# Mutating a nanobody against a peptidylprolyl isomerase

An aspartate flanked by aromatic and aliphatic side chains gave this site on a peptidylprolyl isomerase its character. The binder was a 115-residue nanobody, numbered sequentially along its chain rather than by an antibody scheme. Nothing was measured: all structures and binding effects were computational predictions.

Target sequence: MRFFTLFSVALTSLLSTSALAAEEVKPNGLKIEVTHEVKCNRPTKNGDNIEMHYSGYLLDGTKFDASYDRGSPLTFKLGTGRVIKGWDQGLQDMCIGEKRKLTIPPSLAYGQRAVGPIPAGSTLVFDTELVAISGVPKEDL

Starting nanobody: QVQLQESGGGLVQAGGSLRLSCAASGSVPFFDFLTWYRQAPGKQREWVATMSSSGRTHYASSVEGRFTLSRDNAKNTVYLQMNSLKPEDTAVYYCNLLVGDEEYWGQGTQVTVSS

This is the structural model for those sequences.
């Protein structure tokens, strides 16, 4: 009869697994964590001009860039190689107002190239927020 | 096609100052990084300073406190202010622009610091 206490532990584990729906690790090593979910009928797709707020970090937590320092989001055409591959892949199917944490292996970032404060072979971490898609109104779902 | 043009190099005495310019022309949307490199004769190219797309600046330890990056967005130009110049700063200075996988180089500008 002491085994009924284990069912209570199982119920609490269901609450802890809600974060599972917010994370994906692709076969190429790209990790996508939805940190603020938004539902929409018109998410991002290739060819969209999107406005993105971000903060970029090394794995040790060193911040190397942030759109907030400029006070405006970065605007670019998604899926066209205007940004690193991890961004072009990791910002797909994203709703306006959604936030994601991207963990990007070097093969999807700058590879073995050292770039200013970014050492060769660096994995990069980005906190991202989709501010807008050009020509697409924000949805009130 | 992006084209980069460095200017402002020259001959200066030790302790002097120069301001280098890197002007971008063509269709320049944004960049991941704008970087100054330098190369002295017979040496490998070395990193000097980098400006991120947000305007955050980063410096090699050999120049920190002496060199300052700034930007004039209206002119599509990044400046490298070089103060307290030393003979070891003598090099060809190159401007580099990184946009995703695309890399653009200027022709270089000679800086010579006499003792």
């Amino acid at each position: 009869m002491r085994f009924f206490t284990l069912f209570s532990v199982a119920l609490t584990s269901l609450l802890s697994t809600s974060a599972l729906a917010a994370e994906e690790v692709k076969p190429n090593g790209l990790k996508i964590e939805v940190t603020h979910e938004v539902k929409c009928n018109r998410p991002t797709k290739n060819g969209d001009n999107i406005e993105m707020h971000y903060s970029g970090y090394l794995l040790d937590g060193t911040k190397f860039d942030a759109s907030y320092d400029r006070g405006s989001p970065l605007t670019f055409k998604l899926g066209t190689g205007r940004v690193i591959k991890g961004w072009d892949q990791g910002l797909q199917d994203m709703c306006i107002g959604e936030k994601r944490k991207l963990t990007i292996p070097p093969s999807l970032a700058y590879g073995q190239r050292a770039v200013g404060p970014i050492p060769a072979g660096s994995t990069l971490v980005f906190d991202t927020e989709l501010v807008a898609i050009s020509g697409v109104p924000k949805e009130d779902l | 096609q992006v084209q980069l043009q460095e200017s402002g190099g020259g001959l200066v005495q030790a302790g002097g100052s120069l301001r280098l310019s890197c002007a971008a022309s063509g269709s320049v949307p944004f960049f991941d990084f704008l970087t100054w490199y330098r190369q002295a004769p017979g040496k490998q190219r070395e990193w000097v300073a980098t400006m991120s797309s947000s305007g955050r600046t980063h410096y090699a330890s050999s120049v920190e406190g002496r060199f300052t990056l700034s930007r004039d967005n209206a002119k599509n130009t990044v400046y490298l202010q070089m103060n307290s110049l030393k003979p070891e700063d003598t090099a060809v200075y190159y401007c580099n622009l990184l946009v995703g996988d695309e890399e653009y180089w200027g022709q270089g500008t000679q800086v010579t610091v006499s003792s």

Each variant was built on, and compared with, the best design so far, called the reference.

## P29D+S53R

In CDR1, P29 only grazed target R82. In CDR2, S53 hydrogen-bonded to target Y54, D65 and R70. Due to P29D+S53R, the predicted interaction was reinforced, and this variant became the reference. R53 packed against target L74, while D29 found no steady partner. Neither mutation could be credited alone.

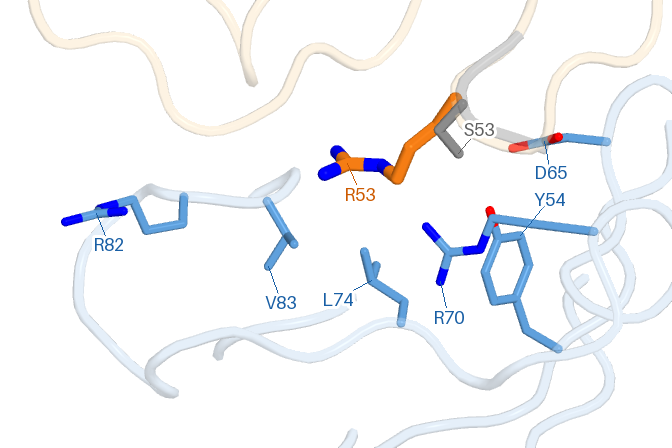
S53R near target Y54, D65, R70 and L74, with the old side chain gray, the new one orange and target residues blue. These views use one predicted model apiece and draw its polar contacts as dashes; the description keeps to bonds found in a majority of the models.

## F33L

F33 in CDR1 packed against target F64, Y110, V115 and I118. With F33L in place, the modelled binder underperformed the reference. Leucine kept only the V115 contact, suggesting that it could not span the patch as the ring had.

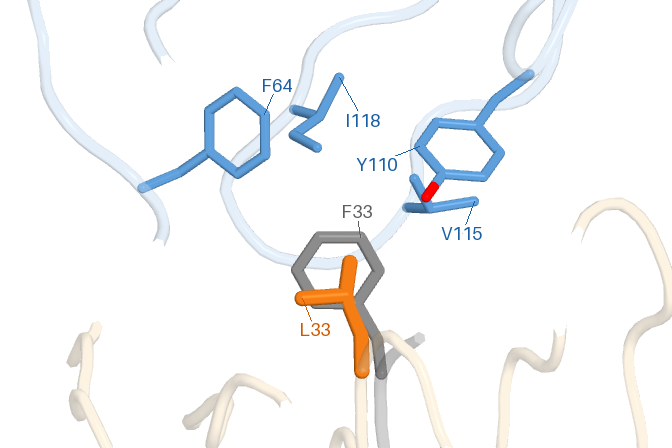
F33L with target F64, Y110, V115 and I118.

## G100A

G100 in CDR3 brushed target V83, I84 and Y110. The computed interface after G100A was plausibly more stable, and the mutation was carried forward. The new methyl group packed against target V83, probably filling a small hydrophobic gap.

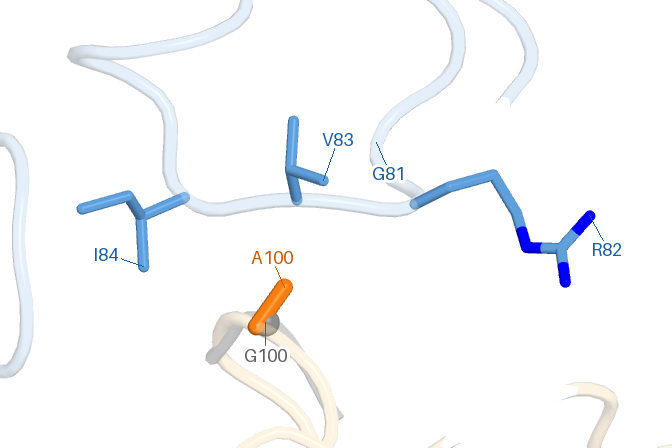
G100A with target G81, R82, V83 and I84.

## D32H+A100M

D32 in CDR1 hydrogen-bonded to and packed against target Y110, and A100 rested on target V83. Applied to this binder, D32H+A100M was predicted to be highly detrimental. H32 made no steady contact, M100 lay against target G81 and R82 instead, and binder F30 lost target L74 and F76. The missing hydrogen bond, the added bulk or both could have been responsible.

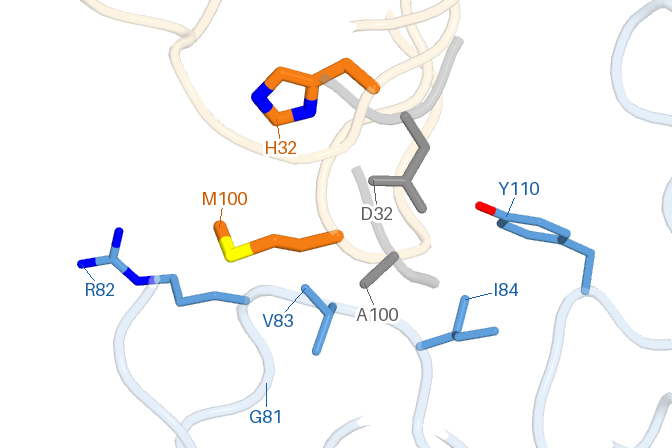
D32H+A100M with target G81, R82, V83 and Y110.

## L98F

L98 in CDR3 packed against target Y110, R113 and V115. Under L98F, the predicted interface became neither stronger nor weaker, so leucine stayed. The ring touched the same residues, apparently adding little.

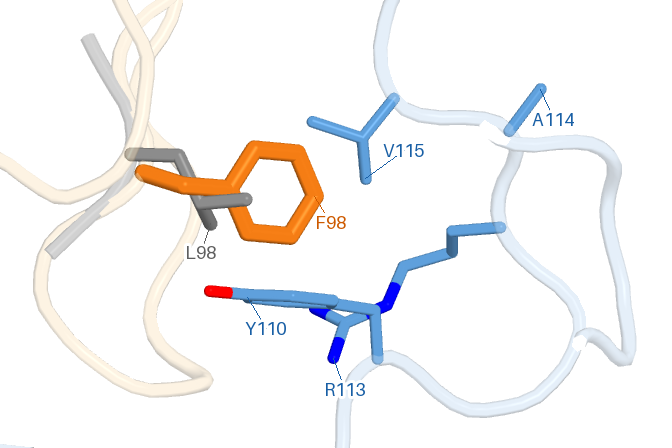
L98F with target Y110, R113, A114 and V115.

## D29E+S54R

D29 had no steady contact, while binder S54 in CDR2 hydrogen-bonded to target D65 and the A66 backbone. Due to D29E+S54R, the modelled interaction was undermined. E29 remained unpartnered, and R54 spread across target D65, A66, S67, R70 and S72. These wider contacts did not explain the loss.

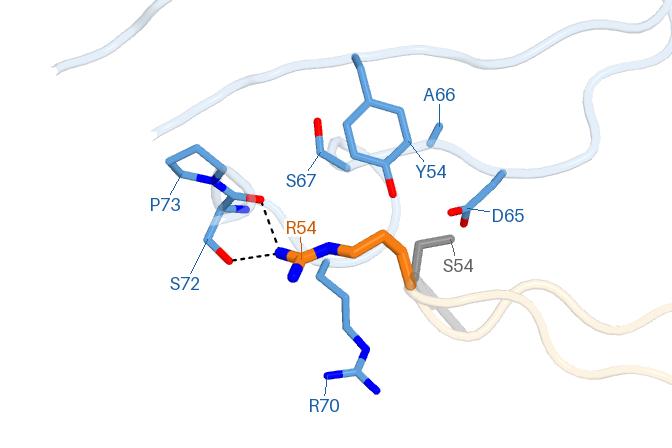
S54R with target D65, A66, S67, R70 and S72.

## F30Y+S52G

F30 in CDR1 packed against target L74, F76 and R82, and S52 in CDR2 hydrogen-bonded to target D65. With F30Y+S52G in place, the binder was predicted to fall behind the reference. Y30 kept only R82, and G52 lost the hydrogen bond. Adding a hydroxyl beside a hydrophobic patch and removing one beside a carboxylate were both plausible costs.

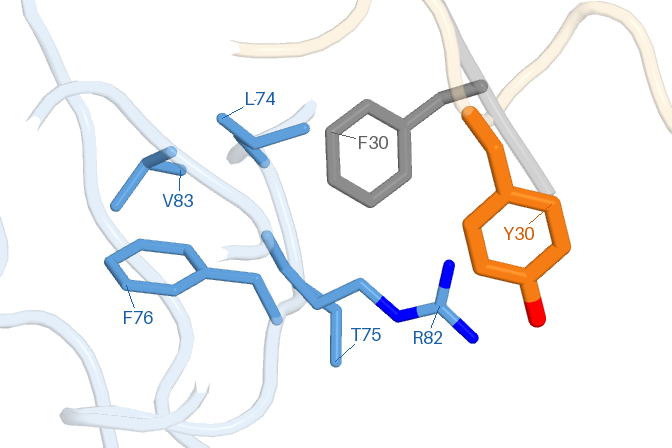
F30Y with target L74, F76, R82 and V83.

## E103Q

E103 in CDR3 formed a salt bridge with target R113. The computed interface after E103Q was plausibly as stable as before, and glutamate stayed. Glutamine packed against R113, suggesting that the charge pairing contributed little.

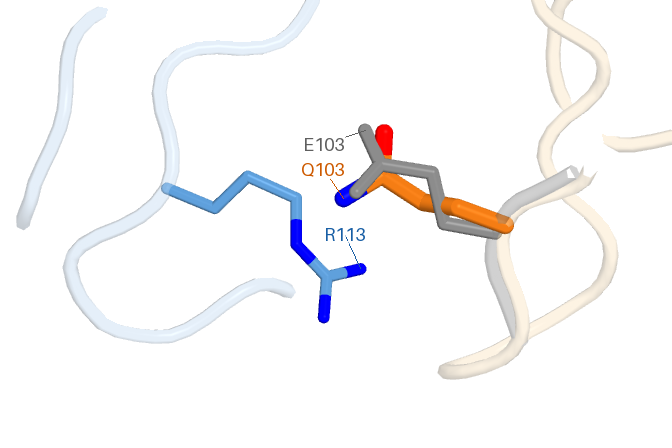
E103Q with target R113.

## R53K+S54G

R53 hydrogen-bonded to target Y54 and packed against target L74, while binder S54 bonded to target D65 and A66. R53K+S54G was predicted to be neutral for binding and was not kept. K53 retained L74, and the G54 backbone bonded to target D65 and R70, perhaps making up for the lost side-chain bonds.

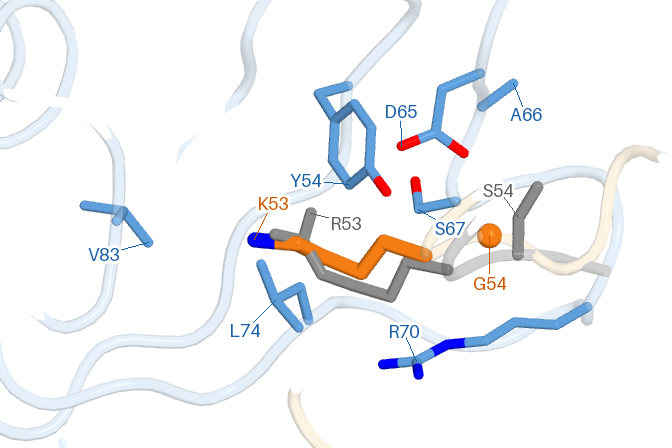
R53K+S54G with target Y54, D65, A66, R70 and L74.

## D32E+S54N

D32 engaged target Y110, and binder S54 engaged target D65 and A66. Under D32E+S54N, the predicted interface became weaker. E32 kept the hydrogen bond to Y110 but lost the packing, while N54 bonded to target Y54, D65 and A66. Either longer side chain might have fitted less well.

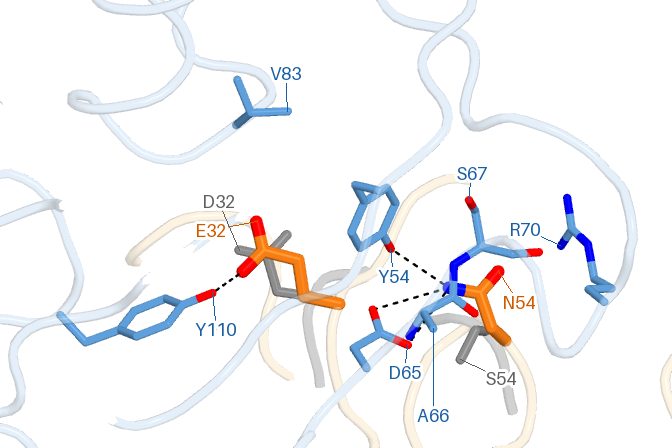
D32E+S54N with target Y54, D65, A66 and Y110.

## H58F

H58 in CDR2 packed against target F64 and P117 and hydrogen-bonded to the F64 backbone. Due to H58F, the computed interaction was reinforced, giving a new reference. Phenylalanine kept both packing contacts without the hydrogen bond. A nonpolar ring probably suited these neighbours better and cost less to strip of water.

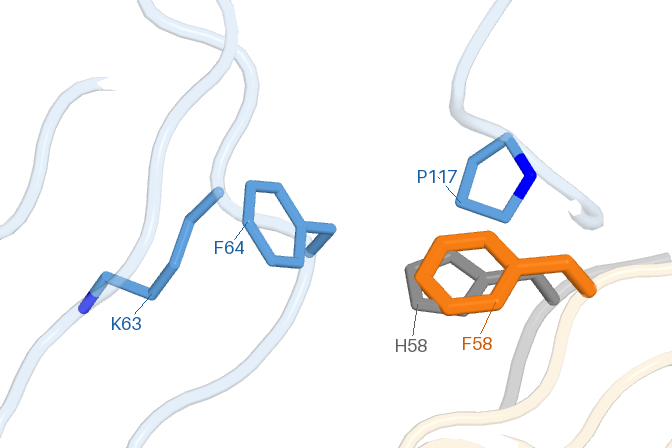
H58F with target K63, F64 and P117.

## F33K

F33 still lay against target F64, Y110, V115 and I118. With F33K in place, the binder was predicted to underperform the reference by a wide margin. No reliable bound arrangement emerged, so its contacts could not be read. Burying a charge in this hydrophobic patch would probably have been costly.

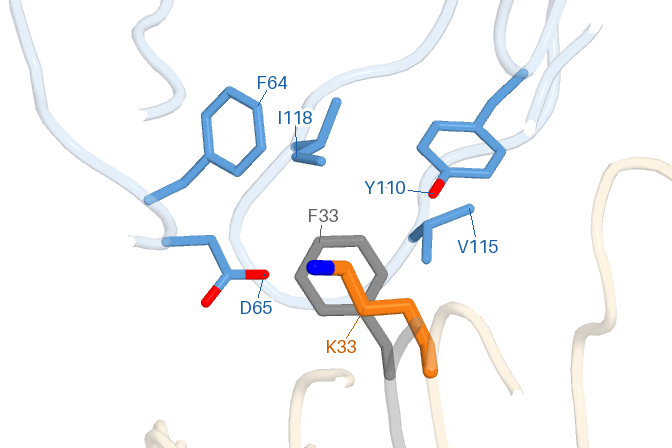
F33K with target F64, D65, Y110, V115 and I118.

## F33V

The same ring, spanning target F64, Y110, V115 and I118, was exchanged for valine. The modelled interface after F33V was plausibly far less stable. Like leucine, valine reached only V115, implying that hydrophobicity was insufficient without the ring's size and shape.

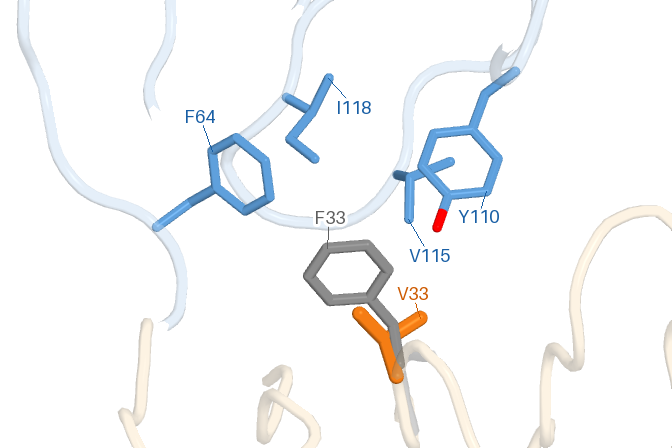
F33V with target F64, Y110, V115 and I118.

## D32S+A100I

D32 bonded to target Y110, and A100 packed against target V83. Applied to this binder, D32S+A100I was predicted to be severely detrimental. S32 scarcely reached Y110, I100 touched target R82 and V83, and binder F30 lost target L74 and V83. As with D32H+A100M, the lost bond and possible crowding could not be separated.

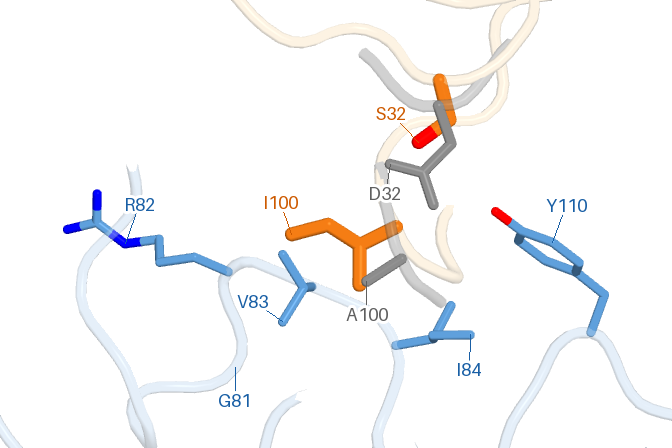
D32S+A100I with target R82, V83, I84 and Y110.

## R53S

R53 now had a salt bridge with target D65, alongside its contacts with target Y54 and L74. Under R53S, the predicted interface became neither stronger nor weaker, and arginine stayed. Serine made only glancing contacts, so the arginine seemed dispensable. This hinted that P29D had driven the earlier gain, although the background had since changed.

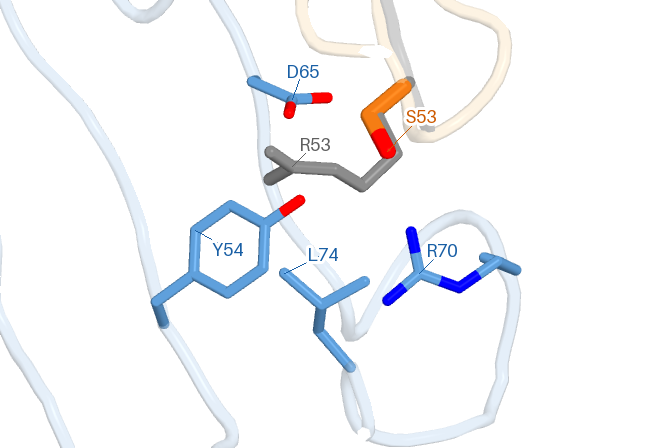
R53S with target Y54, D65, R70 and L74.

## A100G

A100 packed against target V83. Due to A100G, the computed interaction was undermined. Glycine merely skimmed that surface, supporting the inference that the methyl group supplied useful packing.

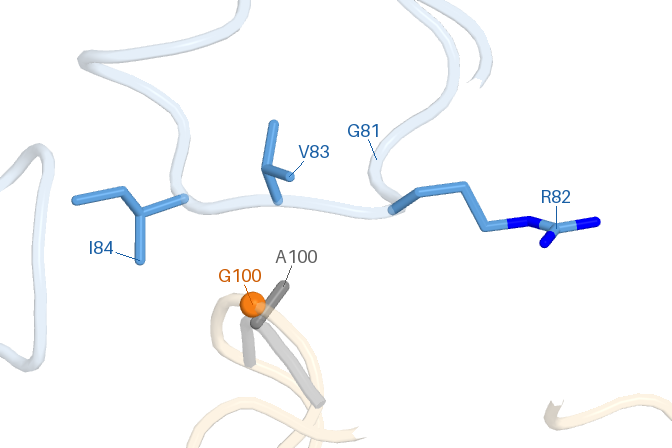
A100G with target G81, R82, V83 and I84.

## S54G

Binder S54 hydrogen-bonded to target D65 and A66 and packed against A66. With S54G in place, the modelled binder matched the reference, and serine stayed. Glycine retained the backbone bond to D65, suggesting that the hydroxyl was optional.

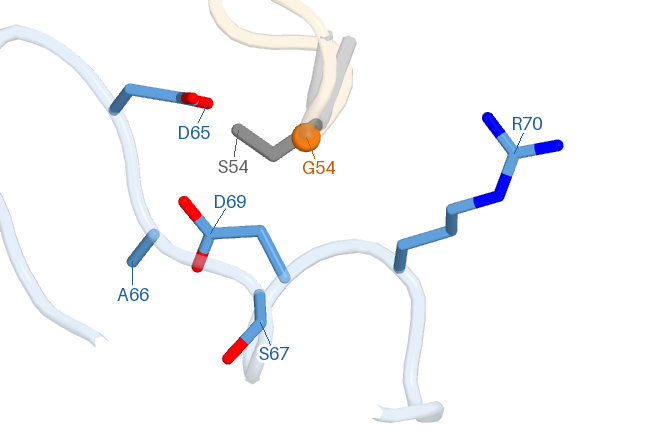
S54G with target D65, A66, S67, D69 and R70.

## The final design

The best design carried P29D+S53R+H58F+G100A and was predicted to bind far better than the starting nanobody. Its interface was modelled with confidence and included a salt bridge from binder D29 to target R82.

Final nanobody: QVQLQESGGGLVQAGGSLRLSCAASGSVDFFDFLTWYRQAPGKQREWVATMSRSGRTFYASSVEGRFTLSRDNAKNTVYLQMNSLKPEDTAVYYCNLLVADEEYWGQGTQVTVSS

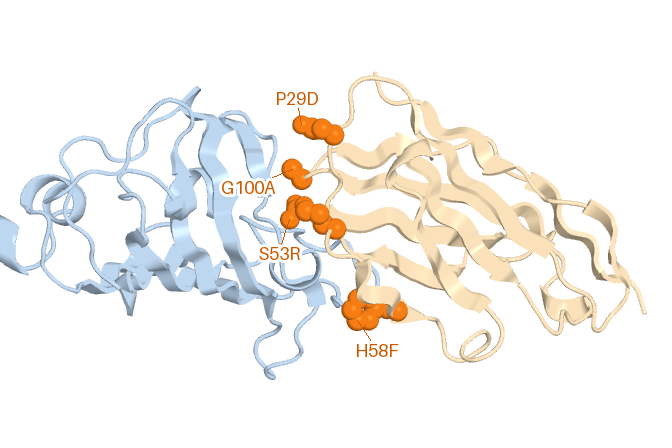
The final complex, with the target pale blue, the binder pale orange and side chains that differ from the start as orange spheres.

## What this target wanted

The predictions favored well-fitted nonpolar packing: phenylalanine at binder position 33 against target F64, Y110, V115 and I118, phenylalanine at 58 against target F64 and P117, and alanine at 100 against target V83. They disfavored aliphatic or charged replacements at 33 and glycine at 100.

On less direct evidence, from paired mutations, they favored keeping binder D32 on target Y110, F30 on target L74 and F76, and S52 on target D65. The same caveat applied to choosing aspartate at 29 and avoiding larger side chains at 54 and 100.

The predictions left room for serine or lysine at 53, glycine at 54, phenylalanine at 98 and glutamine at 103. Overall, they favored close hydrophobic fit over the accumulation of polar contacts.